A minibinder on the helical face of an ArsR family regulator

The surface this binder covered was formed mainly by helices from the two ends of the target chain, a bacterial regulatory protein of the ArsR family. Leucines, isoleucines and valines lay among serines and charged side chains, and the binder, 86 residues in three helices, rested across them. None of the binders described here was ever made or assayed, and all structures and outcomes were computed.

Target sequence: MLNDKNKKLLSLFSENKVLILKSLYECRENTCGCDLVATLGIPKNLVSYHLKQLREIGVVEETRCGKTKSYKIVDDEIERVGAILKIVELV

Starting binder: SKRKKYLEKLARKLLKKEIEKLKRIAEISNSKILRKAAKKLVKIKKKQLKNIKNYSEKELEIIVEKSIDNLKAFDLAIDTIAKVLQ

Modelled complex:
């Protein structure tokens, strides 16, 4: 069984991923990590952490253009992410 | 009519399945946004079931059509929550 502290951390991480995916889904374009921090109000290190996890599982891709990094949902994963967000949109 | 009664029966079956999957989504999700939305949709679908005899044949056709699409999305959402959001 997870203790209360671990349950709160898992809930926060899940919420942050939903917010990040929602932002990327709405833009559909490459999004700078700095824009995600500013838009969502999530600390930079947590945004980086969540983006790394989403990249490792193949849901988000990173593109480097010079000194900047941009993120978007992998084209083949758009339907999967959309299924999550449809639940919110149907309300 | 016989067509309307058939559509009522089919819509009841599909709405009950939607409710089942939405309850599962609320159960497995650690996200407040998703849990709250899923629970609200359960209430909406239960109200549709309660009022099923009040819909026209055309409205029942729309309910059935949307429910089929929703069930596909809810199945995919359950899988995605387990793999991506945990």
């Amino acid at each position: 069984m997870l203790n209360d502290k671990n349950k709160k951390l898992l809930s926060l991480f899940s919420e942050n991923k939903v917010l990040i995916l929602k932002s990327l889904y709405e833009c559909r374009e490459n999004t700078c990590g700095c824009d995600l921090v500013a838009t969502l109000g999530i600390p930079k290190n947590l945004v980086s952490y969540h983006l790394k996890q989403l990249r490792e599982i193949g849901v988000v891709e990173e593109t480097r253009c010079g000194k900047t990094k941009s993120y978007k949902i992998v084209d083949d994963e758009i339907e999967r992410v959309g299924a999550i967000l449809k639940i919110v949109e149907l309300v | 009519s016989k067509r309307k009664k058939y559509l009522e029966k089919l819509a009841r079956k599909l709405l009950k399945k939607e409710i089942e999957k939405l309850k599962r989504i609320a159960e497995i999700s650690n996200s407040k946004i998703l849990r709250k939305a899923a629970k609200k949709l359960v209430k909406i679908k239960k109200k549709q079931l309660k009022n099923i005899k009040n819909y026209s044949e055309k409205e029942l056709e729309i309910i059935v059509e949307k429910s089929i699409d929703n069930l596909k999305a809810f199945d995919l959402a359950i899988d995605t929550i387990a793999k991506v959001l945990q």

A script chose the substitutions, always in the binder, and each mutant was built from and compared with the best design so far. Residues are numbered along their own chain.

The first mutant was A37L/L49V. In the binder's second helix, Ala37 sat against target Ile87 and Val88, while Leu49 had no lasting contact with the target. This mutant was expected to be a much weaker binder, and no reliable complex emerged. Leucine may have been too large for the space alanine filled, though the two substitutions could not be separated.

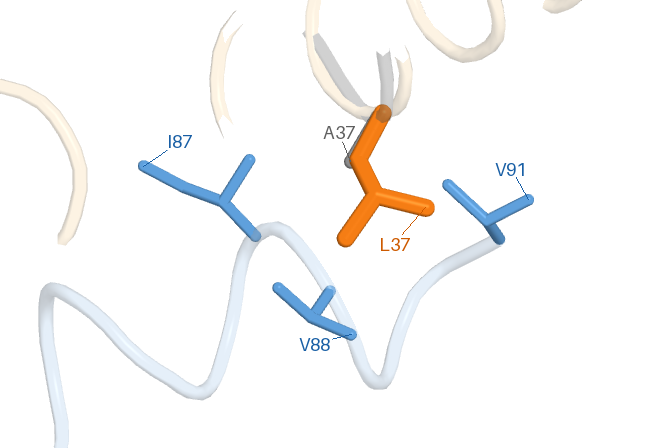
A37L overlaid on the earlier design's pose near target Ile87, Val88 and Val91, with the old side chain gray, the new one orange and target residues blue. Each close-up shows one of several predicted models, with close polar atoms joined by dashes; some don't hold up in repeat predictions, and the text doesn't count them.

N70T/D79S altered the third helix, where binder Asn70 hydrogen-bonded to target Lys86 and binder Asp79 had no regular partner. The prediction was a far weaker binder, with no dependable placement on the target. Threonine is shorter than asparagine and perhaps could not reach the lysine, but the serine might also have contributed.

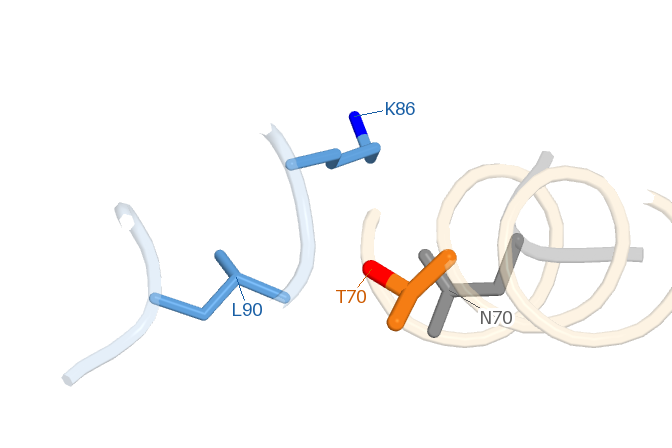
N70T beside target Lys86 and Leu90.

D69P/I81L fell in the same helix. Binder Asp69 only grazed target Lys86, and binder Ile81 leaned on target Ile84. Much weaker binding was expected, and the pose became uncertain. Proline lacks the backbone hydrogen that a helix needs, making it a natural suspect, although it was not tried alone.

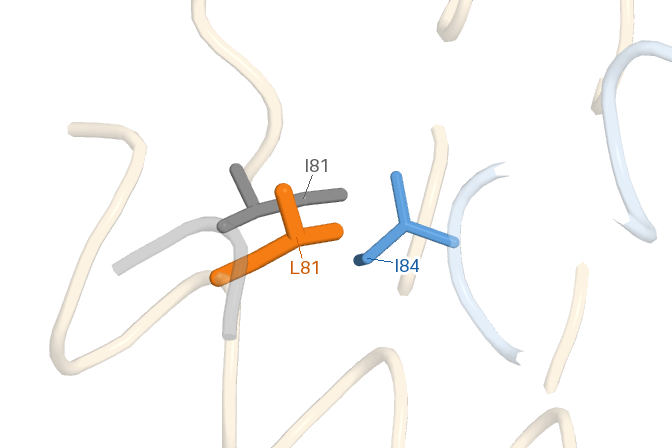
I81L beside target Ile84.

Next came L34I/L85F. Binder Leu34 touched target Val18 and Ile84; binder Leu85 touched those two and Lys17, and made a backbone hydrogen bond to target Ser14. The mutant was expected to be a weaker binder. Both new residues kept the old neighbors, but the bond to Ser14 became a simple contact. Elsewhere, binder Lys83 reached target Ile57, and binder Ile33 left target Leu19. The ring may have displaced the helix end enough to break that bond, though Ile34 could have shared responsibility.

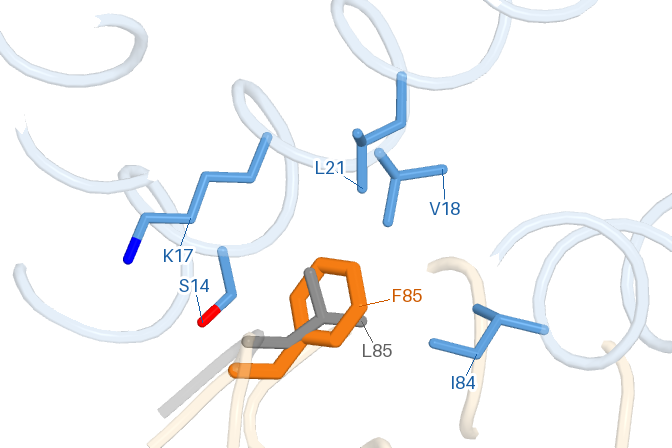
L85F among target Ser14, Lys17, Val18, Leu21 and Ile84.

A38G removed a methyl group in the second helix that just brushed target Ile87. Expected binding was weaker. Glycine remained at the fringe of Ile87, binder Ala77 gained contact with that residue, and binder Ile33 lost target Leu19. These shifts explained little; more plausibly, flexible glycine loosened the helix.

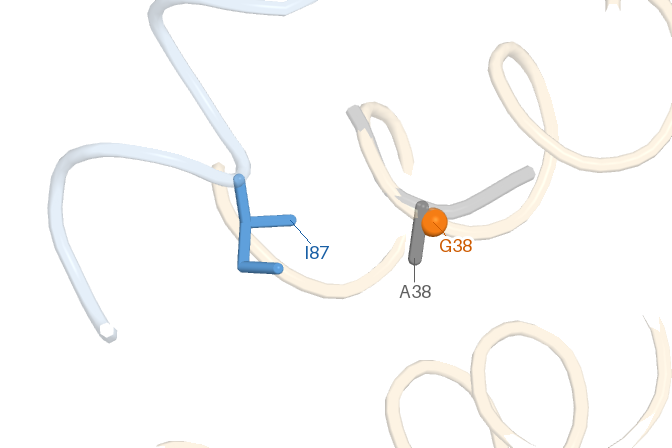
A38G near target Ile87.

In N30S/I81L, binder Asn30, in the loop after the first helix, had a backbone hydrogen bond to target Ser11, and binder Ile81 met target Ile84. The pair gave what was expected to be a weaker binder. Ser30 bonded to target Ser14 instead, while Leu81 still met Ile84. Either the changed bond or leucine's different shape could have been the cost.

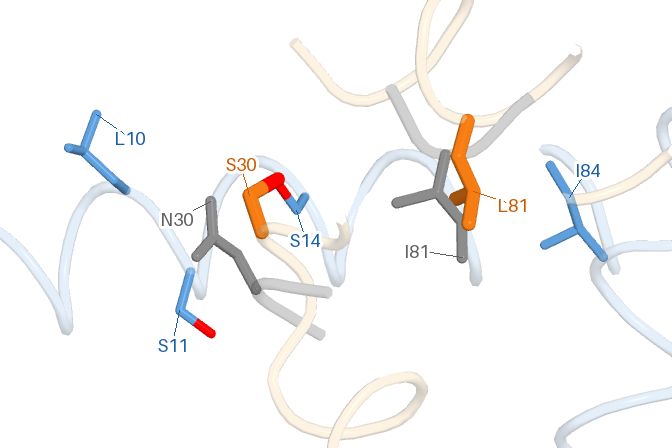
N30S and I81L with target Leu10, Ser11, Ser14 and Ile84.

A38Q returned to the binder alanine at the edge of target Ile87. A far weaker binder was predicted, and it could not be placed with confidence. Taken with the glycine result, this suggested that the position needed a residue both small and comfortable in a helix.

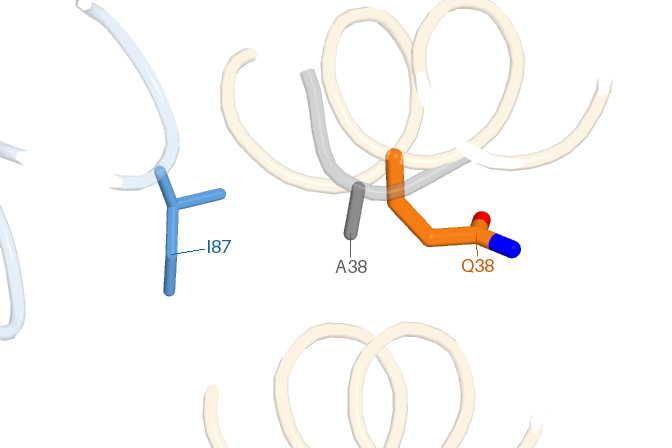
A38Q overlaid on the earlier design's pose near target Ile87.

N30L/I33N exchanged polar and nonpolar character around the loop. Binder Asn30 had its backbone bond to target Ser11; binder Ile33, early in the second helix, had one to target Glu15 and rested against Glu15 and Leu19. This mutant was expected to bind much more weakly and had no convincing pose. Backbone bonds can survive a side-chain change, so lost nonpolar packing or an altered loop shape was a likelier cause.

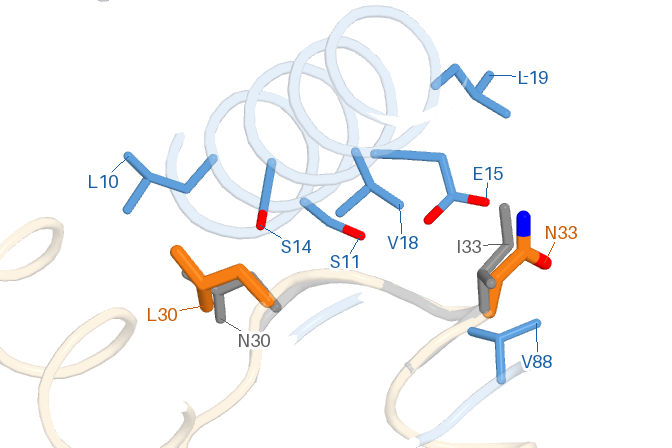
I33N and N30L overlaid on the earlier design's pose, with target Leu10, Ser11, Ser14, Glu15, Val18, Leu19 and Val88.

L76K replaced a leucine in the binder's third helix that lay across target Glu79, Arg80 and Ala83. The expectation was a much weaker binder, without a trustworthy complex. Lysine might in principle have paired with the glutamate, but it probably covered this patch less well and brought positive charge close to the arginine.

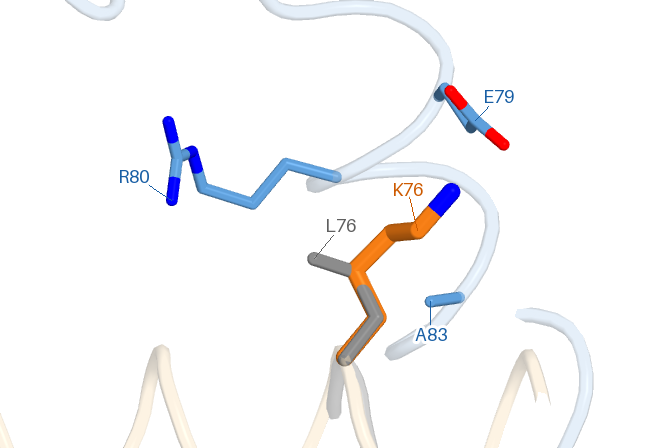
L76K overlaid on the earlier design's pose beside target Glu79, Arg80 and Ala83.

A37T/L41W changed neighboring turns of the second helix. Binder Ala37 contacted target Ile87 and Val88, and binder Leu41 contacted target Ile87, Leu90 and Val91. Predicted binding was far weaker. Thr37 kept alanine's partners, while Trp41 touched Leu90 and hydrogen-bonded to its backbone but lost Ile87 and Val91. Further off, binder Leu34 traded target Val18 for Val88, binder Ala77 gained target Ile87, and binder Ile33 and Leu76 lost target Leu19 and Arg80, respectively. The added bulk seemed to have shifted the whole binder, at a cost the new bond did not repay.

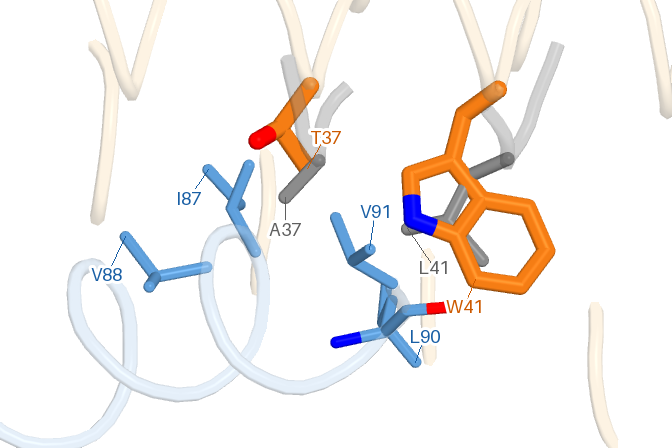
L41W and A37T with target Ile87, Val88, Leu90 and Val91.

With A73L/L85I, both changes lay in the third helix. Binder Ala73 touched target Lys86, and binder Leu85 bonded to target Ser14 while contacting Lys17, Val18 and Ile84. The result was expected to be a much weaker binder, with no settled position on the target. Crowding at 73 and branching close to the backbone at 85 were both possible causes.

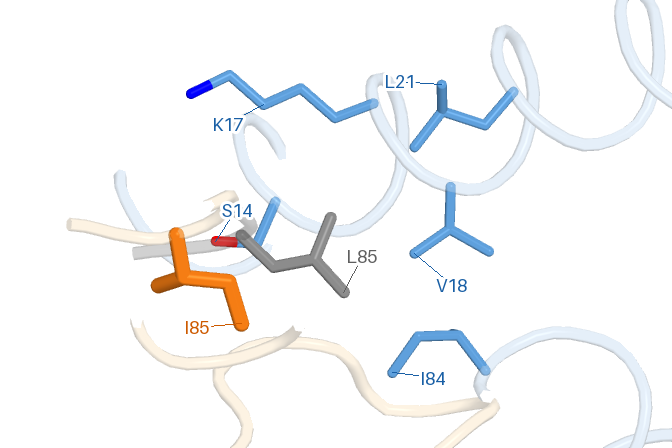
L85I among target Ser14, Lys17, Val18, Leu21 and Ile84.

I25H/V84I involved binder Ile25, which reached from the first helix to target Ile87, and binder Val84, which met target Ile57. Again a far weaker binder was predicted, and the complex was poorly defined. Histidine may have been too polar for its site, or isoleucine too large for valine's.

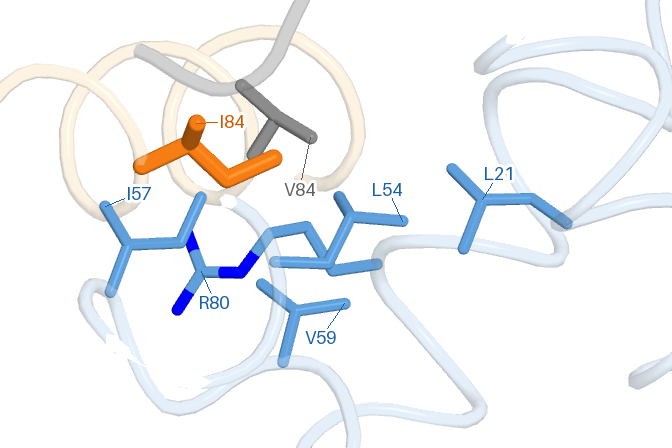
V84I overlaid on the earlier design's pose near target Leu21, Leu54, Ile57, Val59 and Arg80.

I25M changed only the binder isoleucine facing target Ile87. It was expected to be a much weaker binder and yielded no reliable pose. Methionine is also nonpolar, so isoleucine's compact, branched shape probably mattered, whether against the target or within the binder's own fold.

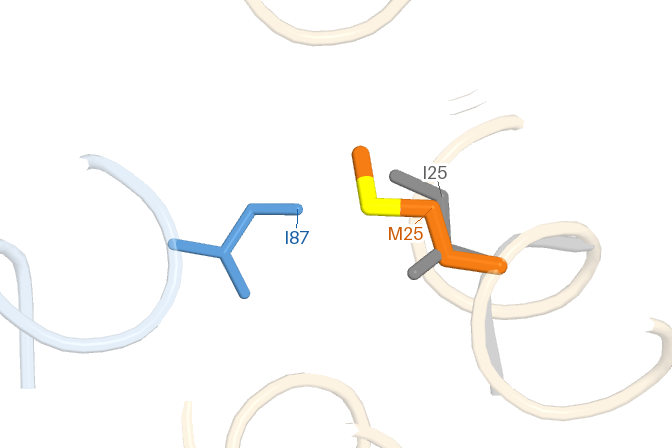
I25M overlaid on the earlier design's pose near target Ile87.

N70L put a nonpolar side chain of similar size in place of the binder asparagine bonded to target Lys86. The modelled binding was much weaker. Leucine lay against target Lys86 and Leu90 without the hydrogen bond, and distant contacts disappeared: binder Ser31, Ile33 and Leu34 lost target Ser14, Leu19 and Val18, respectively. Asparagine's amide may have helped orient the binder, which would also fit the earlier threonine mutant.

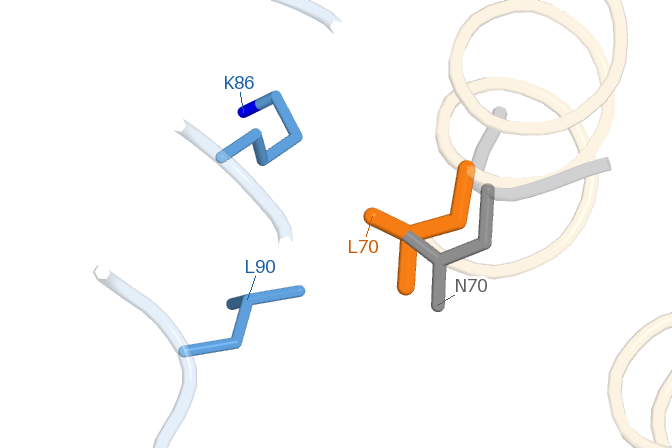
N70L beside target Lys86 and Leu90.

K40E reversed the charge of a binder residue in the second helix that rested on target Val91. The mutant was expected to be a weaker binder. Glutamate kept that contact, so the contacts offered no explanation. Val91 ended the target chain as modelled, and its terminal carboxylate might have repelled an acid.

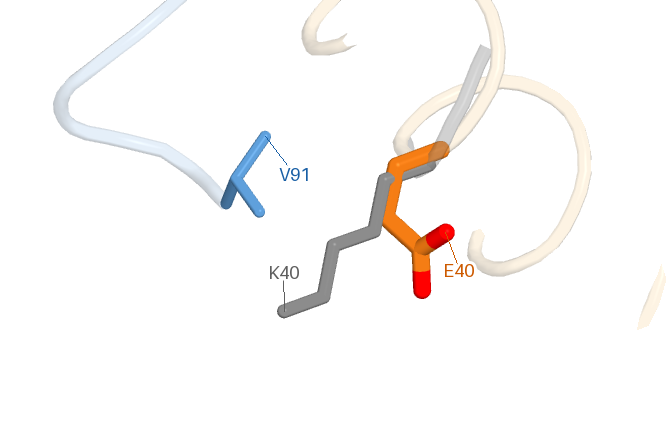
K40E beside target Val91.

N30S/S31A changed adjacent loop residues: binder Asn30, with its backbone bond to target Ser11, and binder Ser31, which touched target Ser14. This mutant was expected to be a stronger binder and became the best design so far, so both substitutions were carried forward. Ser30 kept the Ser11 bond and added contact with target Leu10, Ala31 stayed against Ser14, and binder Ile33 lost target Leu19. Smaller side chains may have let the loop settle closer. Neither could take sole credit, particularly as N30S had also appeared in a mutant predicted to be weaker.

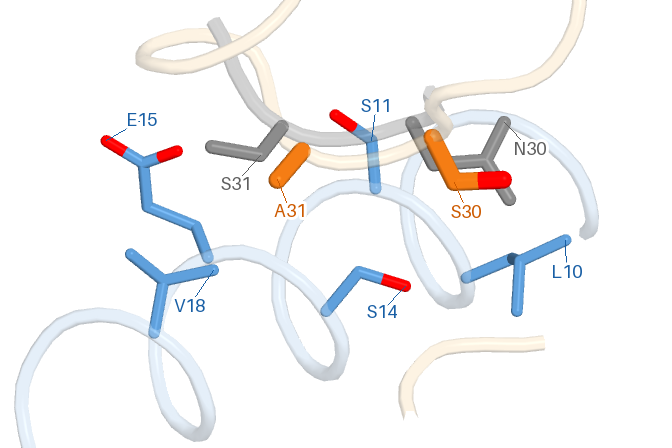
S31A and N30S with target Leu10, Ser11, Ser14, Glu15 and Val18.

On that new background, L85W replaced the binder leucine that bonded to target Ser14 and contacted Lys17, Val18 and Ile84. A weaker binder was expected. Tryptophan touched Ser14, Val18 and Ile84 but lost the hydrogen bond and Lys17, and binder Ser30 came away from target Leu10. As with phenylalanine, a ring seemed to fit poorly here, and the isoleucine mutant also fitted a preference for leucine's shape.

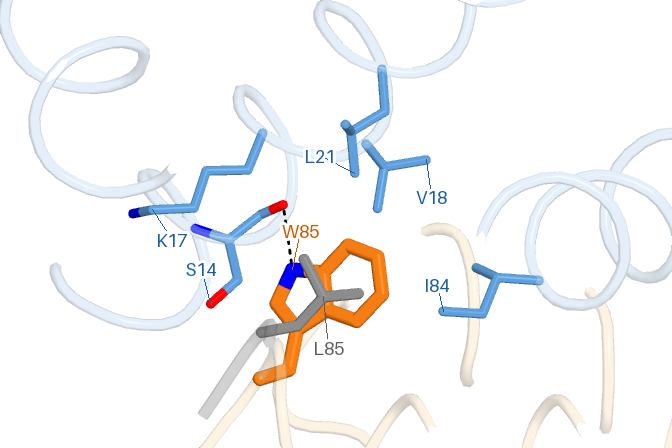
L85W among target Ser14, Lys17, Val18, Leu21 and Ile84.

K83R changed a lysine in the binder's third helix that sat near the like charge of target Arg80. The prediction was a stronger binder, and K83R was kept in the new best design so far. Arginine remained close to Arg80 but formed a salt bridge with target Glu77. Its longer reach and broad charged tip probably made that pairing possible.

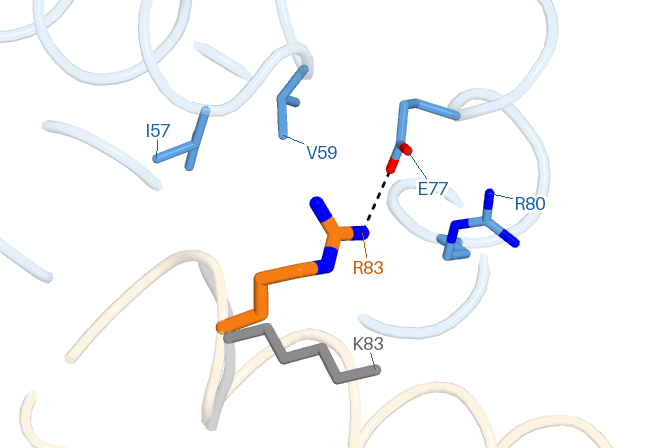
K83R with target Ile57, Val59, Glu77 and Arg80.

A77E replaced a binder alanine in the third helix that faced target Ala83. The mutant was expected to be a much weaker binder, and no dependable complex was found. Glutamate probably forced both bulk and charge into a close nonpolar contact.

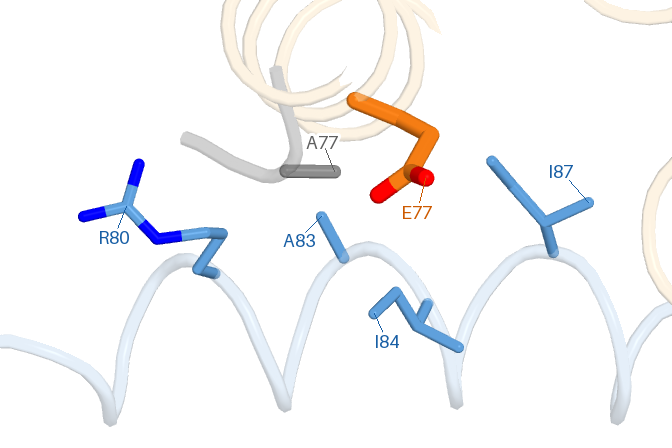
A77E overlaid on the earlier design's pose near target Arg80, Ala83, Ile84 and Ile87.

The best design overall carried N30S/S31A/K83R. It was expected to be a much stronger binder than the starting design, and its interface was predicted with confidence.

Final binder: SKRKKYLEKLARKLLKKEIEKLKRIAEISSAKILRKAAKKLVKIKKKQLKNIKNYSEKELEIIVEKSIDNLKAFDLAIDTIARVLQ

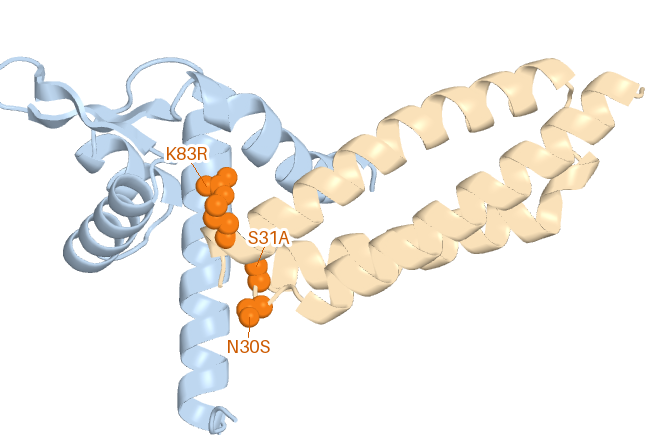
The whole final complex, with the target pale blue, the binder pale orange and the side chains that differ from the start as orange spheres.

For this target, the predictions favored close-fitting aliphatic side chains over the nonpolar center. Binder Ile25, Ala37 and Leu41, together with Phe74, covered target Ile87 and its neighbors. Binder Ile33, Leu34, Ile81 and Leu85 covered target Val18 and Ile84, binder Leu76 and Ala77 met target Ala83, and binder Val84 reached target Ile57 and Val59. Single substitutions supported isoleucine at binder position 25, leucine at 76 and 85, and alanine at 38 and 77; most of the other preferences rested on paired changes or on contacts alone.

Around that center, the predictions favored specific polar partners: binder Asn70 for target Lys86, binder Arg83 for target Glu77, and lysine over glutamate at binder position 40. They also favored the small Ser30 and Ala31 as a pair in the binder's loop, with backbone hydrogen bonds to target Ser11, Ser14 and Glu15 preserved. They weighed against enlarging the alanines, introducing aromatic rings in place of interface leucines, putting charge into nonpolar contacts, and placing glycine or proline within the helices.